# A nanobody against a YafQ family toxin

The starting design was a 120-residue nanobody set against a bacterial YafQ family toxin, from a type II toxin-antitoxin system. All structures and changes in binding came from computation, not experiment.

Target sequence: MMKIRFKKSFWKYYAKLTSKQRKAVDRAIVIFRKDPFSPKLRNHSLRGKLSDERSIVAGYDLRIIFREEGGYCLVIMITVGTHDEVYK

Starting nanobody: QVQLQESGGGLVQPGGSLRLSCAASGSSGLIPKFGWYRQAPGKQREQVATIILQVLIDYADSVKGRFTISRDNAKNTVYLQMNSLKPEDTAVYYCNAIAYSGGGVEYTSWGQGTQVTVSS

Backbone model:
């Protein structure tokens, strides 16, 4: 059973999103909970800087950065934002 | 600080329905999590339902299939639709919210409660 937790940084940036963007993020999380490897999410590891962090698509130009443990037994949603915001 | 005000409680017959509302004010942003809790006379307060975002929802086993939690982020309001009510659902219902202060410190706010009475 996958447990999903959220860091304060996720909430900080989620609160800055528009209503349309929040709906897209919410839908991505629903898809993720059912199948974290759904092709729609383009789940992939982040290169170079933070080897334990992964990214999924959460709408146009939106990404969620997360970490998983124990083969997705625990997922920690770290932050959300545009490509430029999450890769800085 | 976030202040919460419940409404929608009352007296209802078994099998009936009620819809509780809890409006949050004083928030500087989105409230991450809302919950509904209840306390019957002589019992400890128990969790009924919680909601994070619009999609991460948990229910107590005793209310699954009968109660539905939802939220309206534009109004900072959480709802509890209670169907097929039973006398054992009689309690004071409280909402709570988890929010962050300006310094990033997590805190919990509670409403004052609304009475739900289910009697034959």

Residues are numbered sequentially along each chain, not by an antibody scheme. In the nanobody's CDR2 loop, I52, L53, V55 and L56 covered a largely hydrophobic target surface: F6 on a strand, and the helical residues W11, Y14, D26, I29, V30 and R33. From CDR1, L30 rested on target Y14 and P32 on target W11, while Y100 of CDR3 met target K8 and W11.

## Mutant 1

With P32->V in CDR1, the nanobody was predicted to bind more tightly. Valine touched target W11 as proline had, but the pose shifted and binder Y100 left target K8. These contacts did not explain the gain. The mutant became the running best.

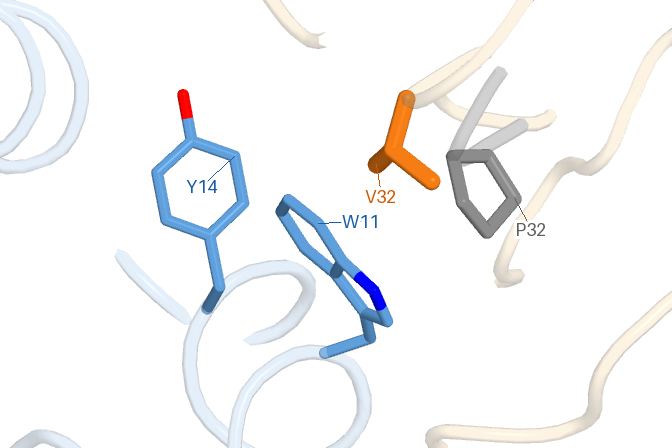
P32->V beside target W11 and Y14, with the old side chain gray, the new one orange and target residues blue. These views use one predicted model apiece and draw its polar contacts as dashes; a bond that most other predictions lack is treated as absent in the text.

## Mutant 2

For L53->M and I57->V in CDR2, with G102->P in CDR3, the computed verdict was an improved binder. Methionine kept leucine's contacts with target W11, Y14 and D26 and added F6, F10 and I29, although binder L56 lost target I4. Positions 57 and 102 stayed peripheral. A flexible, unbranched chain plausibly fitted this aromatic hollow better, but its contribution was not isolated. All three substitutions were kept.

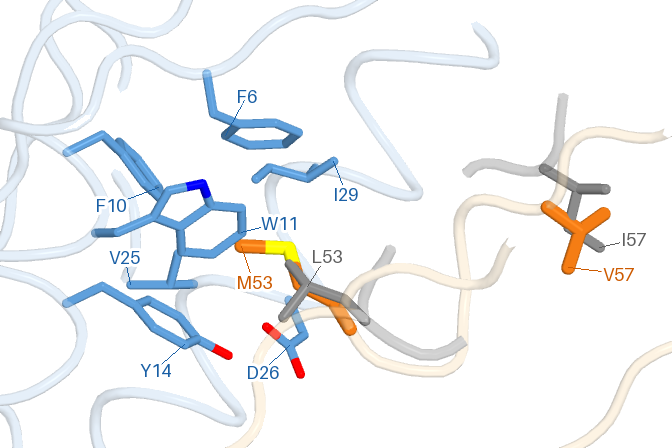
L53->M and I57->V, with target F6, F10, W11, Y14, D26 and I29.

## Mutant 3

Reversion by V32->P left the running best far ahead in predicted binding. Valine had by now reached both target W11 and Y14, whereas proline met only W11. That lost aromatic contact may have mattered in this background, and valine stayed.

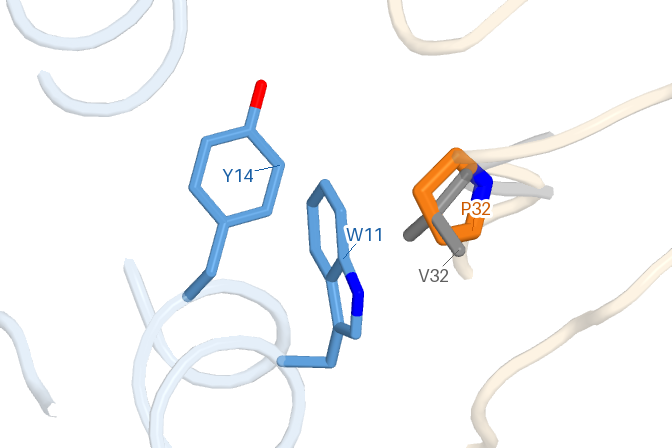
V32->P beside target W11 and Y14.

## Mutant 4

The mutant combining V32->P, V55->A in CDR2 and E106->L in CDR3 was modelled as a much weaker binder. Previously, V55 had rested on target V30, and E106 had grazed target K8. No reliable pose emerged to show new contacts, and the set, which included the reversion already costly alone, was dropped.

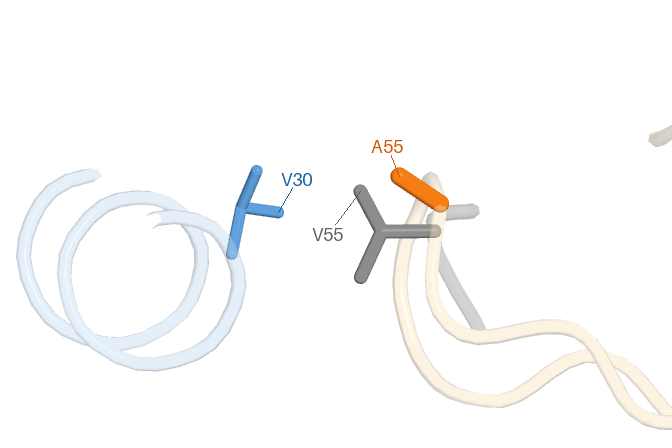
V55->A beside target V30.

## Mutant 5

The sequence containing V32->P, M53->L and V55->A was predicted to bind far more loosely. Proline gave up target Y14, leucine lost F6, F10 and I29, and alanine found no stable partner. Binder L30 also left target A15. Hydrophobic coverage thus shrank across two loops, a likely reason for the decline. None was kept.

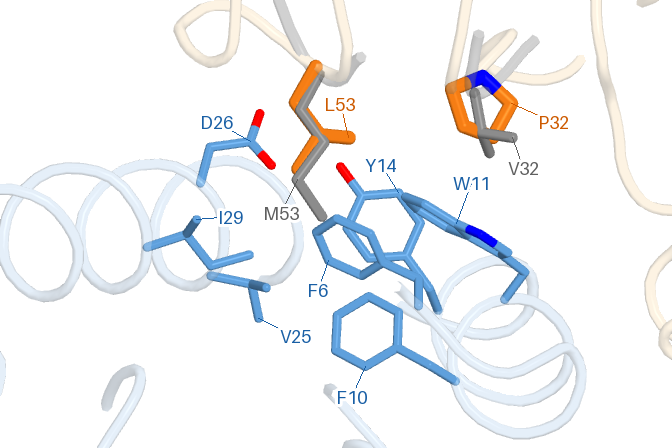
M53->L and V32->P, with target F6, F10, W11, Y14, D26 and I29.

## Mutant 6

Once L30->I in CDR1 and Y100->S and P102->V in CDR3 were introduced, predicted affinity was lower. Isoleucine retained target A15 and R22 but lost Y14, and serine offered target W11 much less surface than tyrosine had. New packing by V102 on target K16 and E106 on target K8 apparently did not compensate. The running best stood.

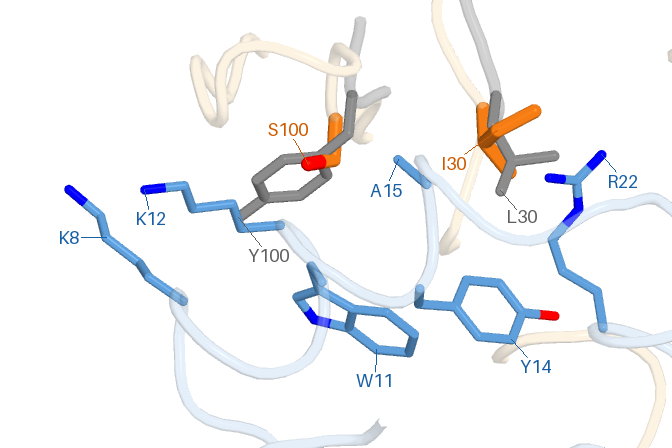
L30->I and Y100->S, with target W11, Y14, A15 and R22.

## Mutant 7

With V32->P and the CDR3 substitutions A99->I and E106->L, the nanobody was expected to bind more tightly. Proline again lost target Y14, but leucine packed against target W11 and K8, whose long aliphatic stem can accept a nonpolar neighbour. Position 99 had no persistent target contact before or after. Binder L30 exchanged target R22 for W11, L56 regained target I4, and Y100 regained target K8. Together these contacts may have offset the reversion, and all three substitutions were carried forward.

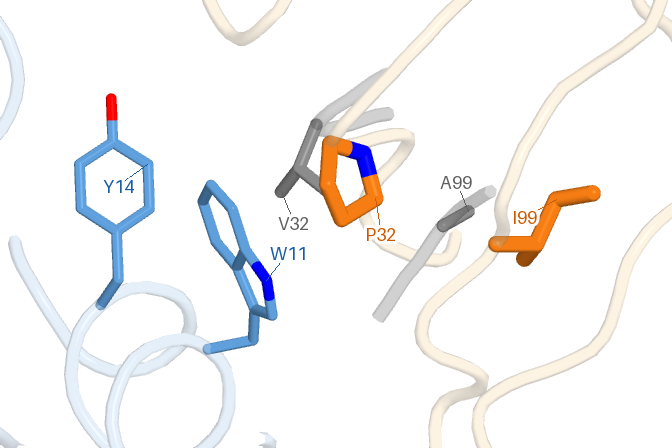
V32->P and A99->I, with target W11 and Y14.

## Mutant 8

For V55->A alone, the computed verdict was an improved binder. Alanine traded target V30 for D26 and I29. Binder Q54 now packed on target D26 and made a backbone hydrogen bond to it, while V57 made another to target R33. In this background, the smaller side chain probably let CDR2 settle closer.

This new running best differed from mutant 4 only by A99->I. Isoleucine therefore mattered without steadily touching the target, perhaps by bracing the binding loops.

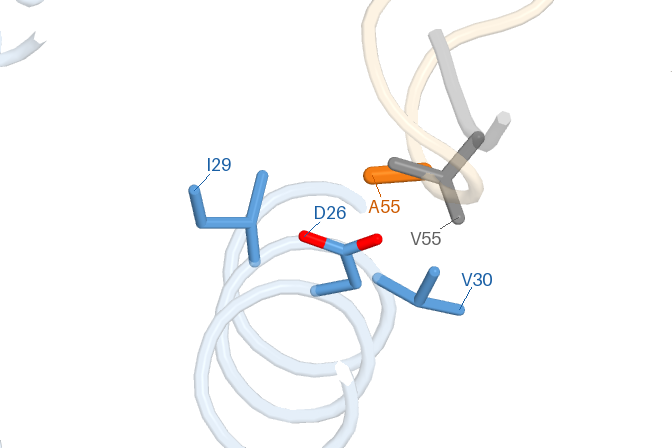
V55->A beside target D26, I29 and V30.

## Mutant 9

Introducing I52->F and D58->P in CDR2, with G104->M in CDR3, left the running best far superior in predicted binding. I52 had packed on target F6 and W11, D58 had formed a salt bridge with target R33, and the G104 backbone had hydrogen-bonded to target K8. The mutant had no dependable pose and was discarded. Crowding, lost charge or altered backbone geometry could each have contributed.

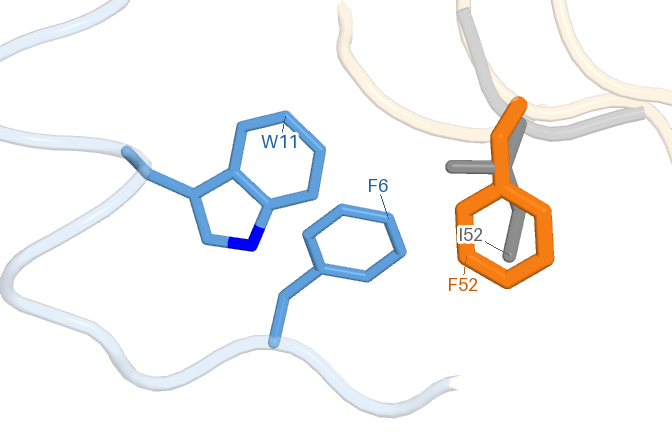
I52->F overlaid on the earlier pose, with target F6 and W11.

## Mutant 10

The mutant carrying P32->T, M53->A and V57->T was modelled as a weaker binder. The threonines preserved the contact with target W11 and the backbone bond to target R33, but alanine only brushed the hollow methionine had filled. Packing by binder Q54 and L106 also disappeared. The vacancy was a plausible cause, and the set was dropped.

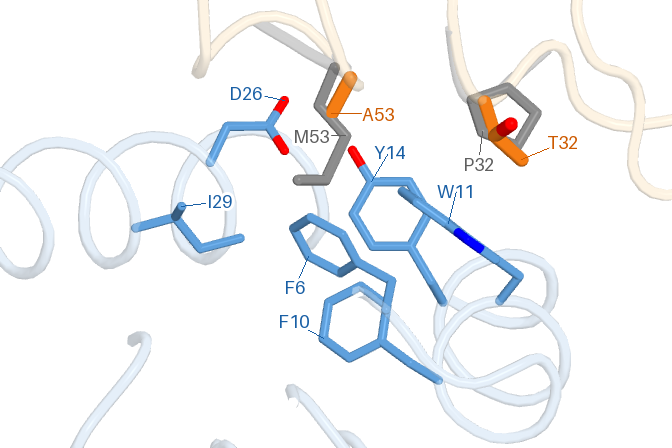
M53->A and P32->T, with target F6, W11, Y14, D26 and I29.

## Mutant 11

The sequence containing I52->T, M53->F and Y100->F was predicted to bind much more loosely. It could not be placed with confidence and was not kept. Threonine brought polarity where isoleucine had met aromatic rings, and phenylalanine at 53 may have been too rigid. Y100, which had spanned target K8, W11, K12 and A15, lost its hydroxyl. These effects could not be separated.

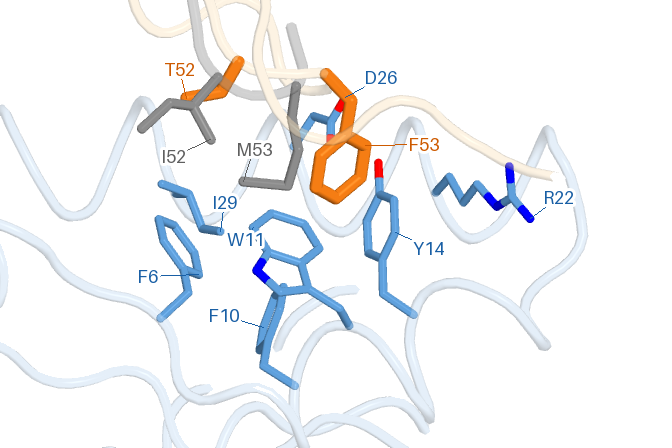
M53->F and I52->T overlaid on the earlier pose, with target F6, W11, Y14 and I29.

## Mutant 12

With M53->K alone, predicted affinity fell sharply. Methionine had contacted target F6, W11, Y14, D26 and I29, whereas the lysine mutant yielded no trustworthy pose. Lysine is also long and flexible, so the likely penalty was burying its charge among nonpolar groups, despite the nearby aspartate. Methionine stayed.

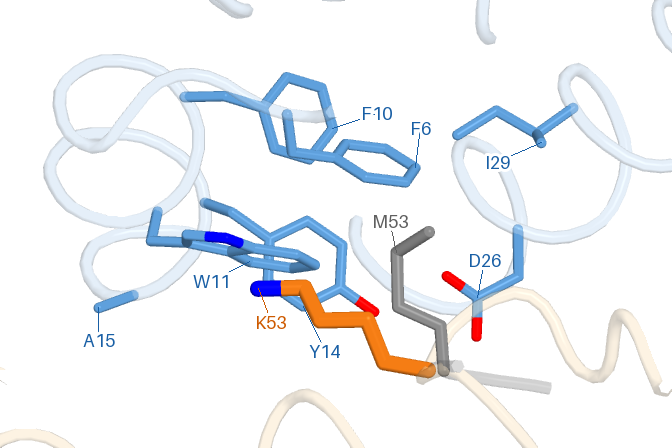
M53->K overlaid on the earlier pose, with target F6, W11, Y14, D26 and I29.

## Mutant 13

With L30->F, Y100->F and L106->W, the nanobody was expected to bind far more loosely. F30 kept leucine's partners, but F100 lost target K8 and W106 lost target W11. In CDR2, Q54 and A55 both parted from target D26. The larger side chains may have disturbed the seating of the whole interface, and none of the three was retained.

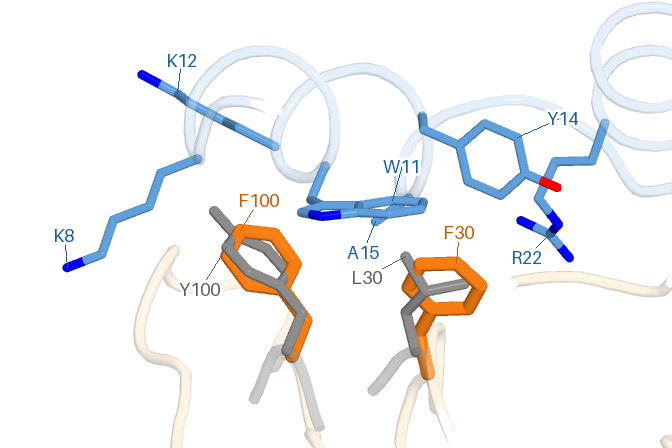
L30->F and Y100->F, with target K8, W11, K12, Y14 and A15.

## Mutant 14

For P32->V, M53->N and V57->E, the computed verdict was a severely impaired binder. Positions 32 and 57 kept their contacts. Asparagine hydrogen-bonded to target D26 but abandoned F6 and I29, and binder L30, Q54 and L106 each lost packing. The new bond seemingly could not repay the lost hydrophobic burial. The running best remained.

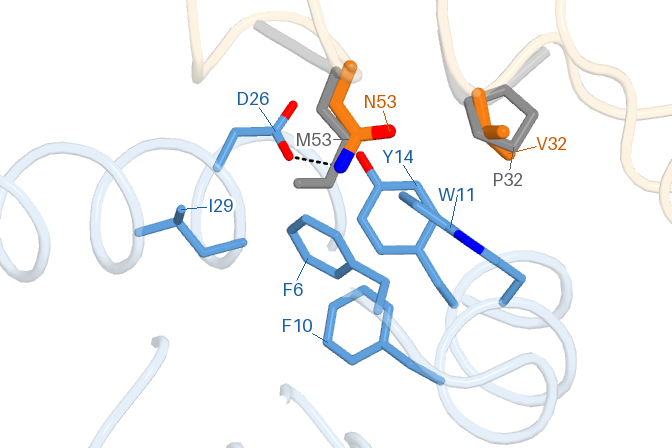
M53->N and P32->V, with target F6, W11, Y14, D26 and I29.

## Mutant 15

Three CDR2 substitutions, M53->A, Q54->G and V57->P, left the running best well ahead, with much stronger predicted binding. The mutant's pose was unresolved. Chemically, alanine would vacate the hollow, glycine would remove the side chain that met target D26, and proline could distort the backbone bonded to target R33. All were discarded.

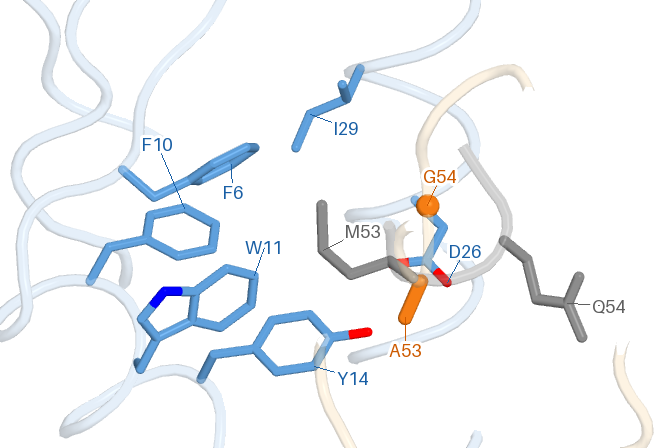
M53->A and Q54->G overlaid on the earlier pose, with target F6, W11, Y14, D26 and I29.

## Mutant 16

The mutant bearing M53->Y, A55->V and L106->D was modelled as a far weaker binder and set aside. No convincing complex was obtained. Added bulk at 53 and 55 may have obstructed the approach to target D26 and I29, while aspartate removed the nonpolar surface that leucine had presented to target K8 and W11.

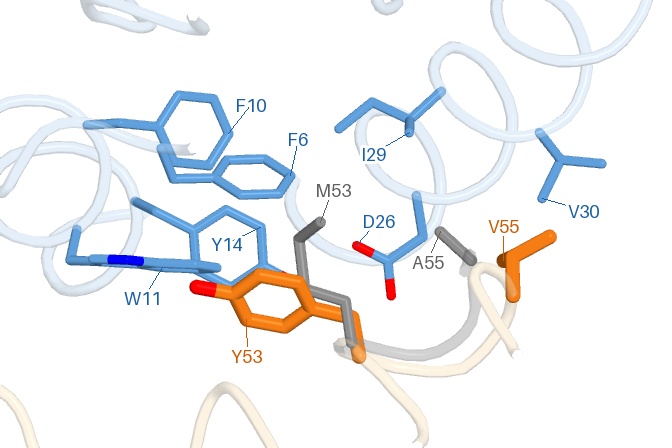
M53->Y and A55->V overlaid on the earlier pose, with target W11, Y14, D26, I29 and V30.

## Mutant 17

The sequence containing P32->N, I52->Q and L56->Y was predicted to bind much more loosely. Polar amides replaced two residues that had packed on target W11, and a large ring replaced the leucine lodged among target I4, F6, I29 and R33. Without a reliable pose, polarity and crowding remained only possible explanations. The set was not kept.

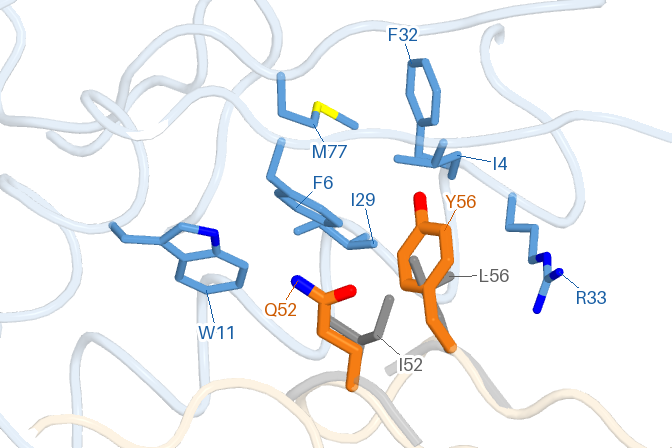
L56->Y and I52->Q overlaid on the earlier pose, with target I4, F6, W11, I29 and R33.

## What the target wanted

The best design overall was mutant 8, which carried L53->M, V55->A, I57->V, A99->I, G102->P and E106->L. Its interface was modelled with confidence, and its predicted binding far exceeded that of the starting design.

Final nanobody: QVQLQESGGGLVQPGGSLRLSCAASGSSGLIPKFGWYRQAPGKQREQVATIIMQALVDYADSVKGRFTISRDNAKNTVYLQMNSLKPEDTAVYYCNAIIYSPGGVLYTSWGQGTQVTVSS

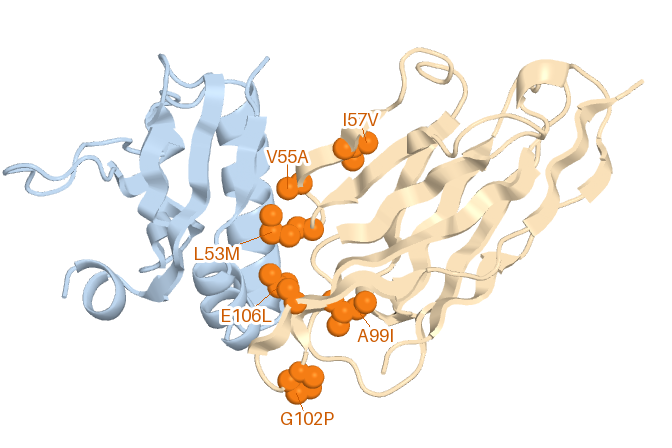
The final complex, with the target pale blue, the binder pale orange and side chains that differ from the start as orange spheres.

The predictions favored a nonpolar collar around target W11, formed by binder L30, P32, I52, M53, Y100 and L106. Flexible, uncharged methionine suited position 53, and L56 extended the aliphatic cover to target I4, F6 and I29. At the edges, the favored design made backbone hydrogen bonds from Q54, V57 and G104 to target D26, R33 and K8 respectively, and paired acidic D58 with target R33.

Context mattered. Small alanine helped at 55 once isoleucine at 99 and leucine at 106 were present, and proline at 32 was tolerated in that same company. The clearest thing to avoid was a positive charge at 53. On the weaker evidence of combined substitutions, the predictions also disfavored short or polar side chains there, polar ones at 52 and 106, and bulky rings at 52, 53, 56 and 106.